# Side-chain swaps in a nanobody against a DUF192 protein

The starting design is a nanobody that sits against a DUF192 domain-containing protein from Actinomycetota, using its CDR2 and CDR3 loops.

Target sequence: MPWLLLEEKVLSSIEIGSNKSFVGQSIHSEGESEETQLVMSTKLIHTFGKVESMDFVFLDESFKILEIKTLAPSRIRFSPLKTKSIVKTNEGNALRWGVQADDILEIRS

Starting nanobody: QVQLQESGGGLVQAGESLRLSCAASGGTINDYAVGWFRQAPGKEREFVASIRAGSDRTYAMDFVKGRFTISRDNSKNTLYLQMNSLKPEDTAVYYCAAGSPYRNLRSVEEVEYWGQGTQVTVSS

Here is the predicted structure of the unmutated complex.
């Protein structure tokens, strides 16, 4: 049961997801129950199949935040350069967590 | 379109304390990174302290660390700067500032909204 942390503060539980598409994307899974997921980076992120906005937290190889974006439903955007992984979560969570660019996140089991 | 209005400045003696307030309107203060900058006569505006959107995490410059405390009251939509042990070099116009919730508010380039400023004068 992994946890997402910032400087020893627990932000959320987090589920490790997977990516399958050549076109680029966030993981879409109708069967997933976890609000927050870590997915591998893709060139593109999207919110097709979503009815609400989503927050995307882009991370480099050291889990440093590069950028945070909120996308409305049925949108597609490029991932920032150097992105290695992405935290995908419901709109408003990144704000409630108080995370910012250059923060270094951690995942603990 | 948040609007920021500072108050609480004035003339004080060295060693005294002063509390600045910054009332926000047209937006929710907790949705922004917010902070204080200051500008002494003949100098460029410099960062003093900030607090993150959505949390109580704060940052302050070394020259004020331990003397100034930044805080936010979400129920009053107001940002504060408690300034203790004031020195003559703290004399400046103090500005309330707000910017993106997702970027550090530590330089003038990150500021999206400014208040009009409040004068603080510390006499020796």
């Amino acid at each position: 049961m992994p946890w997402l942390l910032l400087e020893e503060k627990v932000l959320s539980s987090i589920e490790i997801g997977s990516n399958k598409s050549f076109v680029g994307q966030s993981i879409h899974s109708e069967g997933e129950s976890e609000e927050t997921q870590l997915v591998m980076s893709t060139k593109l992120i999207h919110t097709f199949g979503k009815v609400e906005s989503m927050d995307f937290v882009f991370l480099d190889e050291s889990f440093k935040i590069l950028e945070i974006k909120t996308l409305a439903p049925s949108r597609i955007r490029f991932s920032p350069l150097k992105t290695k992984s992405i935290v995908k979560t419901n709109e408003g969570n990144a704000l409630r967590w108080g995370v910012q660019a250059d923060d270094i996140l951690e995942i603990r089991s | 379109q948040v609007q920021l209005q500072e108050s609480g400045g004035g003339l004080v003696q060295a060693g005294e304390s002063l509390r600045l307030s910054c009332a926000a309107s047209g937006g929710t203060i907790n949705d922004y990174a917010v902070g204080w900058f200051r500008q002494a006569p003949g100098k460029e505006r410099e960062f003093v302290a900030s607090i993150r959107a959505g949390s109580d995490r704060t940052y302050a410059m070394d020259f004020v660390k331990g003397r100034f405390t930044i805080s936010r009251d979400n129920s009053k939509n107001t940002l504060y700067l408690q300034m203790n042990s004031l020195k003559p070099e703290d004399t400046a116009v103090y500005y309330c500032a707000a910017g993106s919730p997702y970027r550090n508010l530590r330089s003038v380039e990150e500021v999206e909204y400014w208040g009009q400023g409040t004068q603080v004068t510390v006499s020796s």

All structures and binding outcomes here are computed estimates, and none has been measured. Residues are numbered sequentially along each chain, without an antibody numbering scheme.

In CDR2, the binder's Arg52 hydrogen-bonds to the target's Gly98 backbone and Gln100, rests against Gln100, and forms a salt bridge with the target's Asp103. The binder's Arg57 pairs with the target's Glu7.

In CDR3, the backbones of the binder's Pro101 and Arg103 hydrogen-bond to the target's Gln100, and Pro101 leans on the target's Leu95. Between them, Tyr102 lies against the target's Ile68 and Ala94 and makes a backbone-to-backbone hydrogen bond with the target's Ala101.

Each candidate is compared with the parent sequence, meaning the best design so far. Swaps are always in the binder.

## Aspartate in place of Asn30

Which direction does predicted binding move with aspartate in place of Asn30? It stays about flat, so the parent sequence stands. Either side chain at this CDR1 position only grazes the target's Leu95, which may be why the added charge matters little.

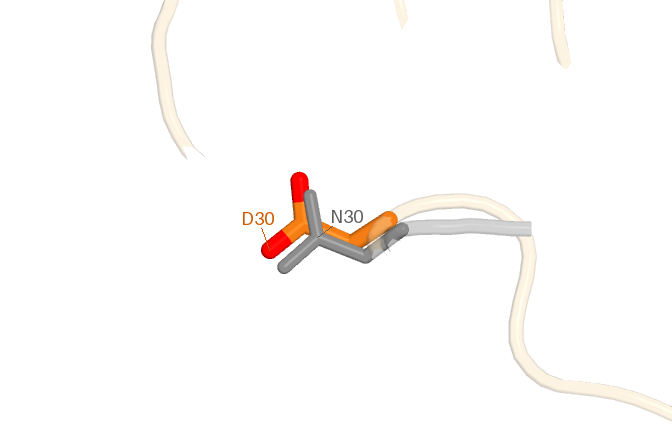
Aspartate in place of binder Asn30, with the old side chain gray and the new one orange; target residues, blue in these close-ups, are too distant to be drawn here. Dashes in these pictures mark polar contacts in a single prediction; a bond that most other predictions lack is treated as absent in the text.

## Asparagine in place of Asp31

Would asparagine in place of Asp31 likely compromise the binder's hold? Unlikely; the hold is predicted to tighten, and this candidate becomes the parent sequence. In CDR1, aspartate only brushes the target's Leu95, while asparagine settles against it. A neutral amide is plausibly easier than a charged carboxylate to place beside a hydrophobic side chain.

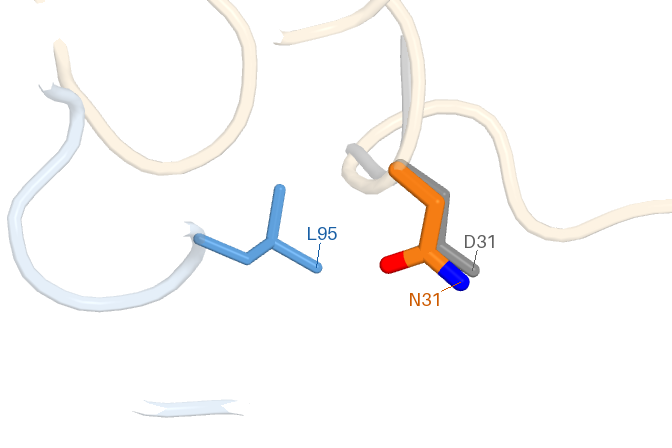
Asparagine in place of binder Asp31, with the target's Leu95.

## Leucine in place of Pro101

Is binding diminished with leucine in place of Pro101? Yes, sharply in the prediction, and the swap is dropped. Proline's backbone hydrogen-bonds to the target's Gln100, whereas the leucine candidate finds no reliable docking position. Proline's ring restricts the backbone and may hold CDR3 in the shape this bond needs.

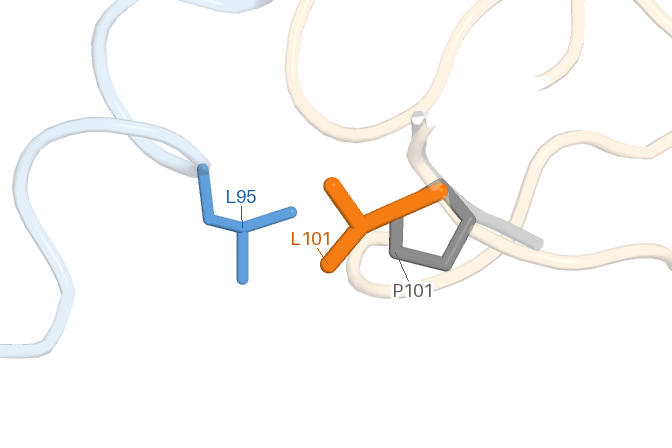
Leucine in place of binder Pro101, overlaid on the parent's pose, with the target's Leu95.

## Arginine in place of Tyr102

Should arginine in place of Tyr102 be avoided? Yes, predicted binding drops steeply, so tyrosine stays. Its ring covers the target's Ile68 and Ala94, while with arginine the complex cannot be modelled with confidence. A flexible, charged side chain seems a poor match for this nonpolar patch.

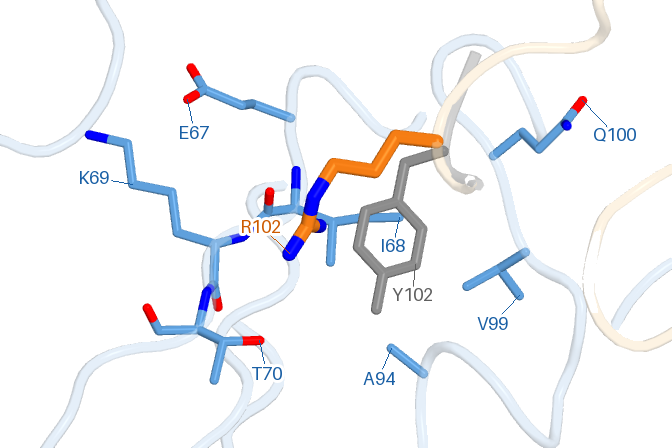
Arginine in place of binder Tyr102, overlaid on the parent's pose, with target residues including Ile68, Thr70 and Ala94.

## Phenylalanine in place of Tyr102

Is a candidate with phenylalanine in place of Tyr102 expected to keep, gain or lose binding? It is likely to keep it, leaving the parent sequence unchanged. Phenylalanine retains the contacts with the target's Ile68 and Ala94 and the backbone bond to Ala101, and also reaches Leu95. Tyrosine's hydroxyl appears dispensable.

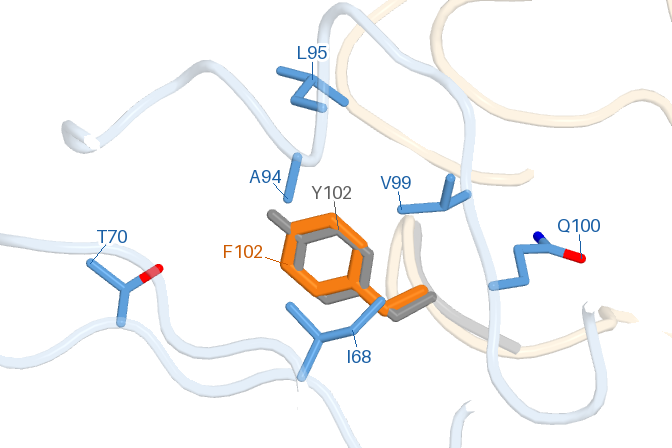
Phenylalanine in place of binder Tyr102, with target residues including Ile68, Ala94 and Leu95.

## Proline in place of Asn104

Which way does binding move with proline in place of Asn104? Upward, by prediction, and the swap is carried forward. Asparagine hardly reaches the target's Gln100, but proline presses against it. The ring may also stiffen CDR3 beside the residues whose backbones bond to the target.

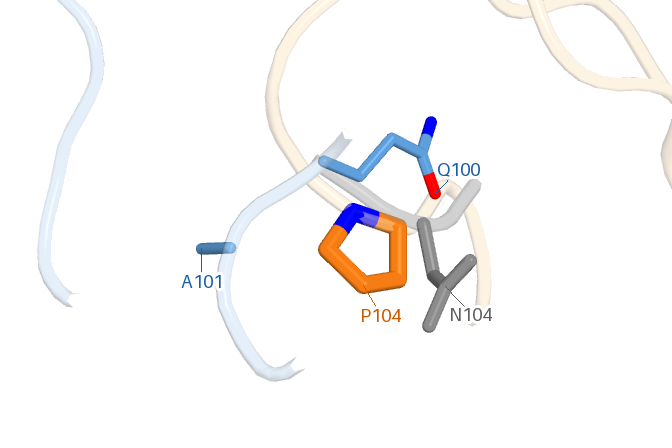
Proline in place of binder Asn104, with the target's Gln100 and Ala101.

## Isoleucine in place of Tyr102

Would isoleucine in place of Tyr102 likely weaken the hold? Yes, severely in the model, and it is set aside. Tyrosine's fit against the target's Ile68 and Ala94 gives way to an uncertain placement of the binder. Hydrophobicity alone seems insufficient, perhaps because a short, branched side chain cannot cover the same surface as a flat ring.

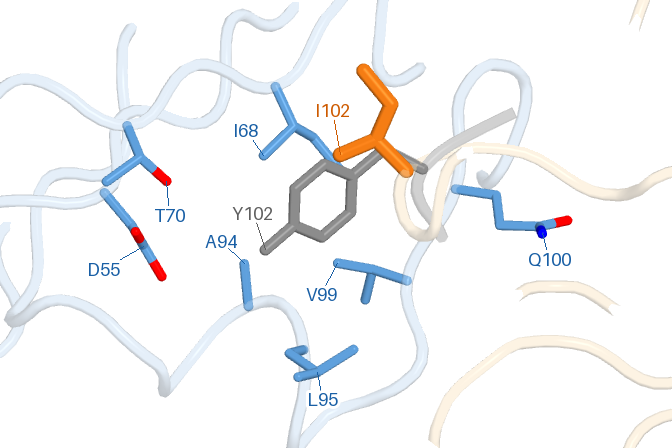
Isoleucine in place of binder Tyr102, overlaid on the parent's pose, with target residues including Ile68, Ala94 and Leu95.

## Lysine in place of Tyr102

Is binding diminished with lysine in place of Tyr102? Yes, it is predicted to fall a long way, and the parent sequence stands. As with arginine, no dependable binding arrangement emerges. Lysine probably suffers both from lacking a ring and from bringing charge toward the target's Ile68 and Ala94.

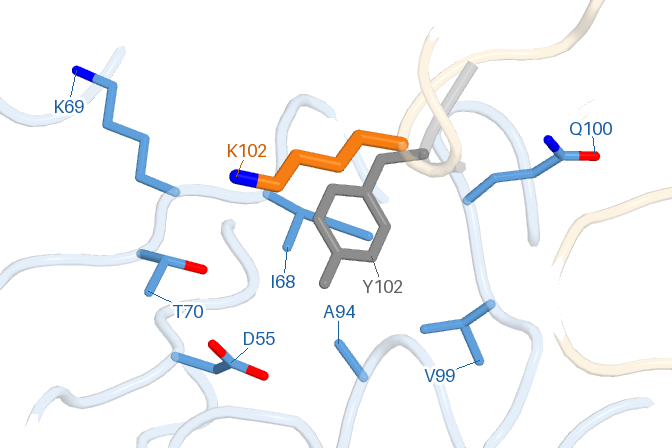
Lysine in place of binder Tyr102, with target residues including Asp55, Ile68 and Ala94.

## Methionine in place of Val34, phenylalanine in place of Tyr102 and asparagine in place of Pro104

Should the combination of methionine at 34, phenylalanine at 102 and asparagine at 104 be avoided? Yes, predicted binding drops, and the set is rejected.

Position 34 in CDR1 has no lasting target contact with either residue. Phenylalanine keeps tyrosine's contacts and adds the target's Leu95. Asparagine only skims the target's Gln100 and Ala101, giving up proline's close fit on Gln100. Since phenylalanine alone is neutral and this reverses the favorable proline swap, position 104 is the likeliest cause, though this candidate cannot separate the effects.

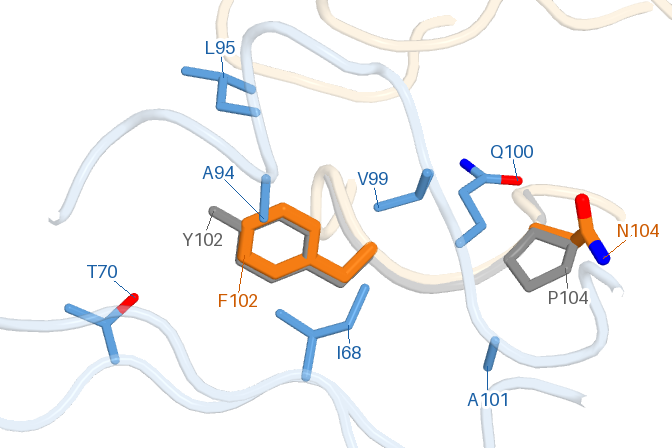
Phenylalanine in place of binder Tyr102 and asparagine in place of Pro104, with target residues including Ile68, Ala94, Gln100 and Ala101.

## Leucine in place of Tyr102

Can a candidate with leucine in place of Tyr102 be expected to keep, gain or lose binding? It is likely to lose a great deal, so tyrosine remains. Leucine does contact the target's Ile68, Ala94 and Leu95, and keeps the backbone bond to Ala101.

Around it, however, the binder's Pro101 and Arg103 lose their backbone bonds to the target's Gln100. New contacts appear, from binder Tyr59 to target Gln100, binder Pro104 to target Ala101, and binder Arg106 to target Asp102, but apparently do not compensate. The aromatic ring may be what seats CDR3 for its backbone bonds.

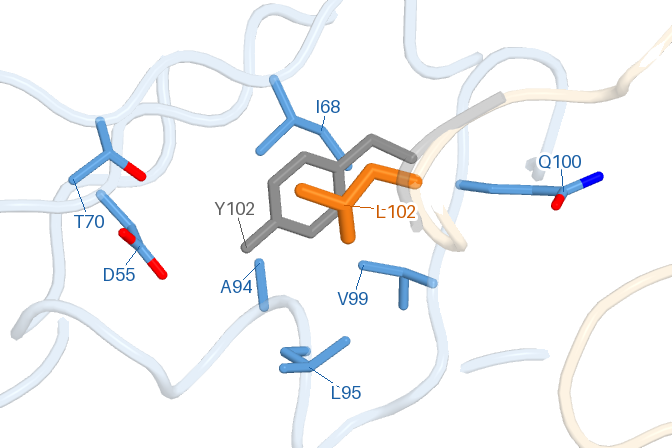
Leucine in place of binder Tyr102, with target residues including Ile68, Ala94, Leu95 and Gln100.

## Threonine in place of Asn31

Where does predicted binding go with threonine in place of Asn31? Essentially nowhere, and asparagine stays. Both lie against the target's Leu95, suggesting that the position needs no particular amide interaction.

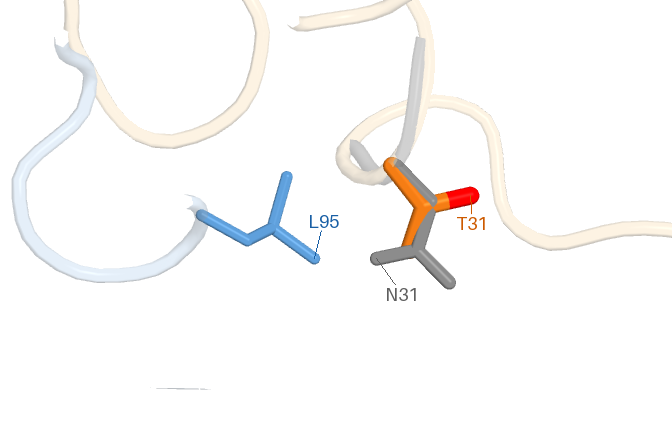
Threonine in place of binder Asn31, with the target's Leu95.

## Methionine in place of Val34, alanine in place of Ser55 and valine in place of Arg103

Would methionine at 34, alanine at 55 and valine at 103 together compromise the hold? Unlikely; the modelled hold tightens, and all three enter the parent sequence.

Position 34 still makes no steady contact. In CDR2, serine brushes the target's Gly98, and alanine brushes both Trp97 and Gly98. Valine preserves arginine's bond to the target's Gln100, which runs through the binder's backbone and so needs no long, charged side chain. These small contact changes do not explain the gain, and no single swap can be credited.

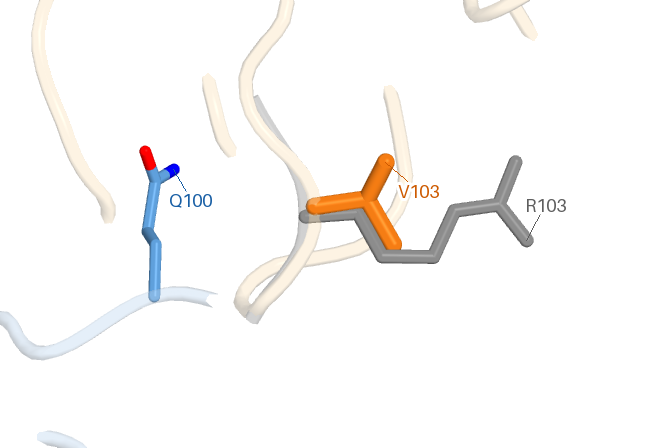
Valine in place of binder Arg103, with the target's Gln100.

## Lysine in place of Arg52

Is binding diminished with lysine in place of Arg52? Yes, greatly by prediction, so arginine is retained. Lysine reproduces the bond to the target's Gly98 backbone, the contact with Gln100 and the salt bridge with Asp103.

Elsewhere, the binder's Val103 loses its backbone bond to the target's Gln100, while binder Tyr59 gains a bond to that glutamine and binder Asn31 and Pro101 close on the target's Leu95. Arginine's broad, flat guanidinium group may set a geometry that lysine's single amine cannot.

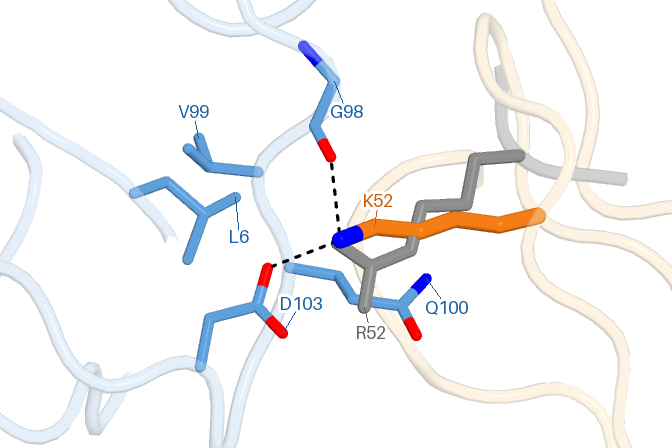
Lysine in place of binder Arg52, with target residues including Gly98, Gln100 and Asp103.

## Phenylalanine in place of Tyr102, in the updated parent

Should phenylalanine in place of Tyr102 be avoided in this parent sequence? Not necessarily; it is predicted to be neutral, and is not carried forward. Both rings now meet the target's Ile68, Ala94 and Leu95, with the backbone bond to Ala101 intact. Again, the ring seems to be what counts.

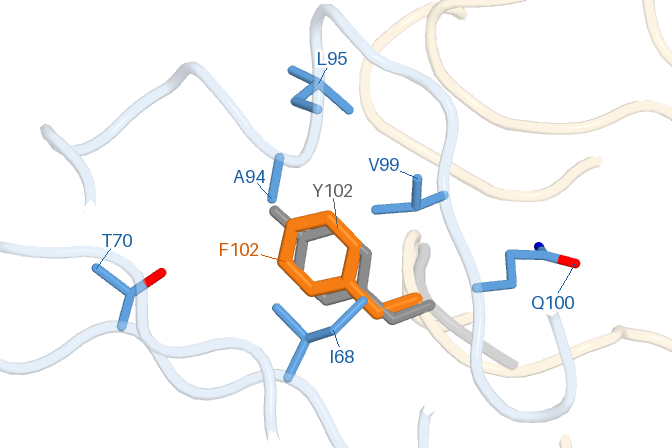
Phenylalanine in place of binder Tyr102, with target residues including Ile68, Ala94 and Leu95.

## Lysine in place of Tyr102, in the updated parent

With lysine in place of Tyr102, is this parent sequence expected to keep, gain or lose binding? It is likely to lose heavily, and the swap is discarded. Lysine maintains the contact with the target's Ile68 and the backbone bond to Ala101, but abandons Ala94 and Leu95. Its narrow chain appears unable to span the patch from strand to helix.

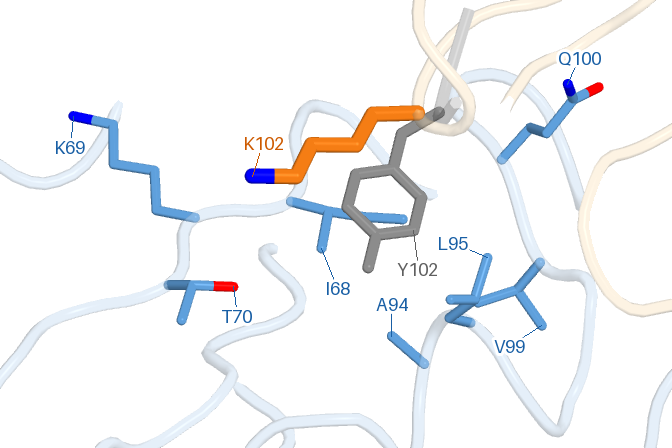
Lysine in place of binder Tyr102, with target residues including Ile68, Ala94 and Leu95.

## Leucine in place of Asn31

Which direction does computed binding take with leucine in place of Asn31? It stays about level, so the parent sequence stands. Asparagine only grazes the target's Leu95 in this parent, and leucine gets no closer. With asparagine, threonine and leucine faring alike, the earlier gain here probably reflects removing aspartate's charge.

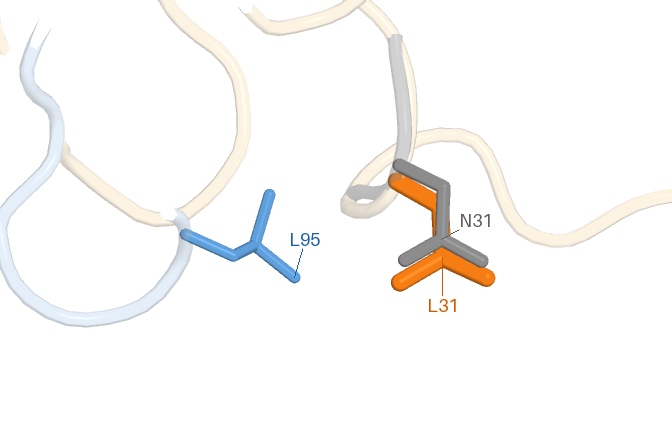
Leucine in place of binder Asn31, with the target's Leu95.

## Phenylalanine in place of Arg52

Would phenylalanine in place of Arg52 likely loosen the hold? Yes, the predicted loss is large, and arginine stays. The ring rests on the target's Gln100 but can supply neither the hydrogen bond to Gly98 nor the salt bridge with Asp103. The binder's Arg57 takes over both, giving up its own bridge to the target's Glu7. One arginine seemingly cannot serve both acidic sites.

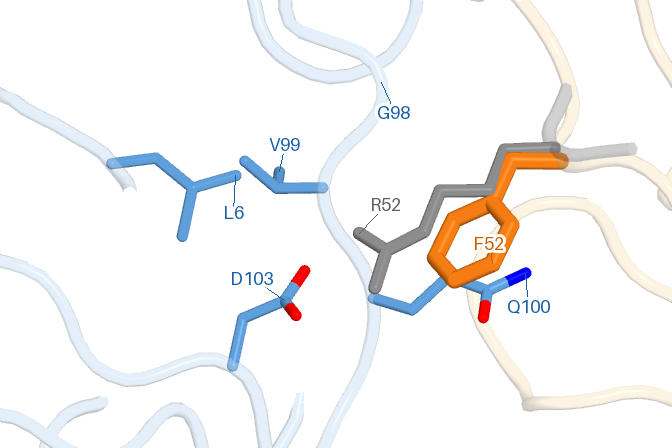
Phenylalanine in place of binder Arg52, with target residues including Gly98, Gln100 and Asp103.

## Leucine in place of Gly54

Is binding diminished with leucine in place of Gly54? Yes, by a wide margin in the prediction, so glycine is kept. This CDR2 glycine barely meets the target's helical Leu95 and Arg96. Leucine presses on both, and the binder's Asn31 and Pro101 also close on Leu95.

The added contacts do not explain the loss. Leucine may crowd the helix, or the loop may need a backbone shape that glycine adopts more easily.

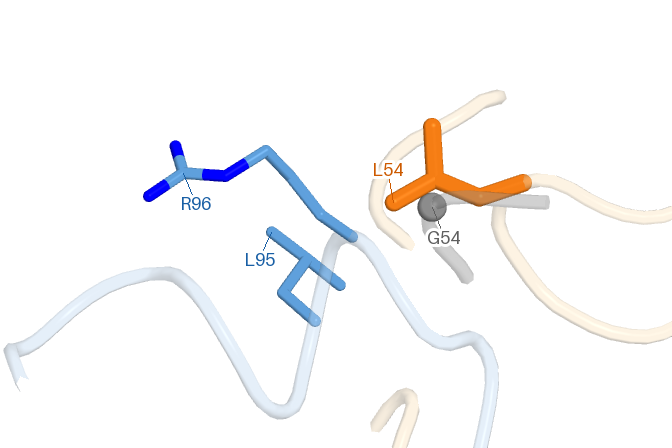
Leucine in place of binder Gly54, with the target's Leu95 and Arg96.

## Valine in place of Ala55

Should valine in place of Ala55 be avoided? No, it boosts predicted binding and joins the parent sequence. Alanine lightly touches the target's Trp97 and Gly98, while valine sits firmly on Gly98. Glycine has no side chain, so valine's methyl groups plausibly fill the space over its backbone.

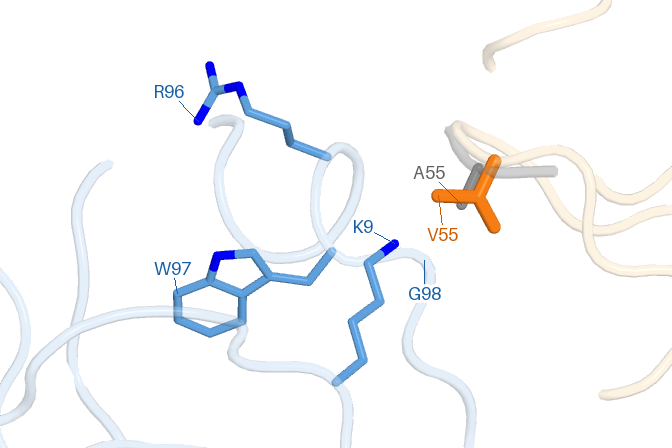
Valine in place of binder Ala55, with the target's Lys9, Arg96, Trp97 and Gly98.

## The resulting design

The best design overall carries Asn31, Met34, Val55, Val103 and Pro104. It is predicted to bind far better than the start, with a confidently modelled interface.

Final nanobody: QVQLQESGGGLVQAGESLRLSCAASGGTINNYAMGWFRQAPGKEREFVASIRAGVDRTYAMDFVKGRFTISRDNSKNTLYLQMNSLKPEDTAVYYCAAGSPYVPLRSVEEVEYWGQGTQVTVSS

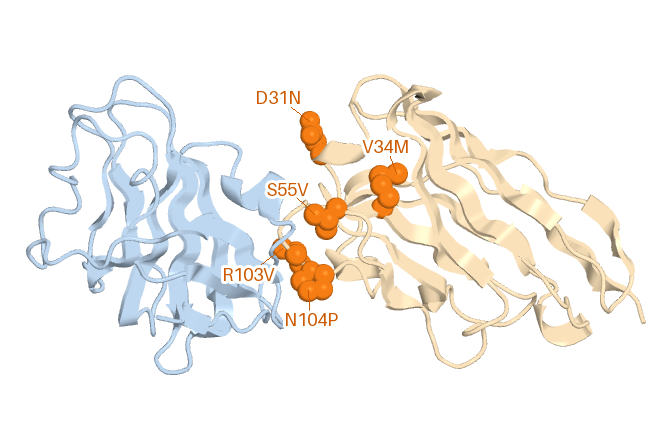
The whole final complex, with the target pale blue, the binder pale orange and the side chains that differ from the start as orange spheres.

## What this target wants from a binder

The predictions favor a binder that grips the target's loop from Gly98 to Asp103. Arginine at binder position 52 engages the target's Gly98, Gln100 and Asp103, leaving binder Arg57 free for the target's Glu7. In CDR3, the backbone of binder residues 101 to 103 bonds to the target's Gln100 and Ala101, with prolines favored at 101 and 104. Position 103 works through its backbone and accommodates arginine or valine.

Binder position 102 calls for an aromatic ring, tyrosine or phenylalanine, over the target's Ile68 and Ala94. Valine suits binder position 55, against the target's Gly98, and an uncharged residue suits position 31, near the target's Leu95.

The predictions argue against charged or aliphatic side chains at binder position 102, lysine or phenylalanine at 52, leucine at 54 or 101, and aspartate at 31. Extra contacts alone are a poor guide, since several candidates add them and are still predicted to bind far worse.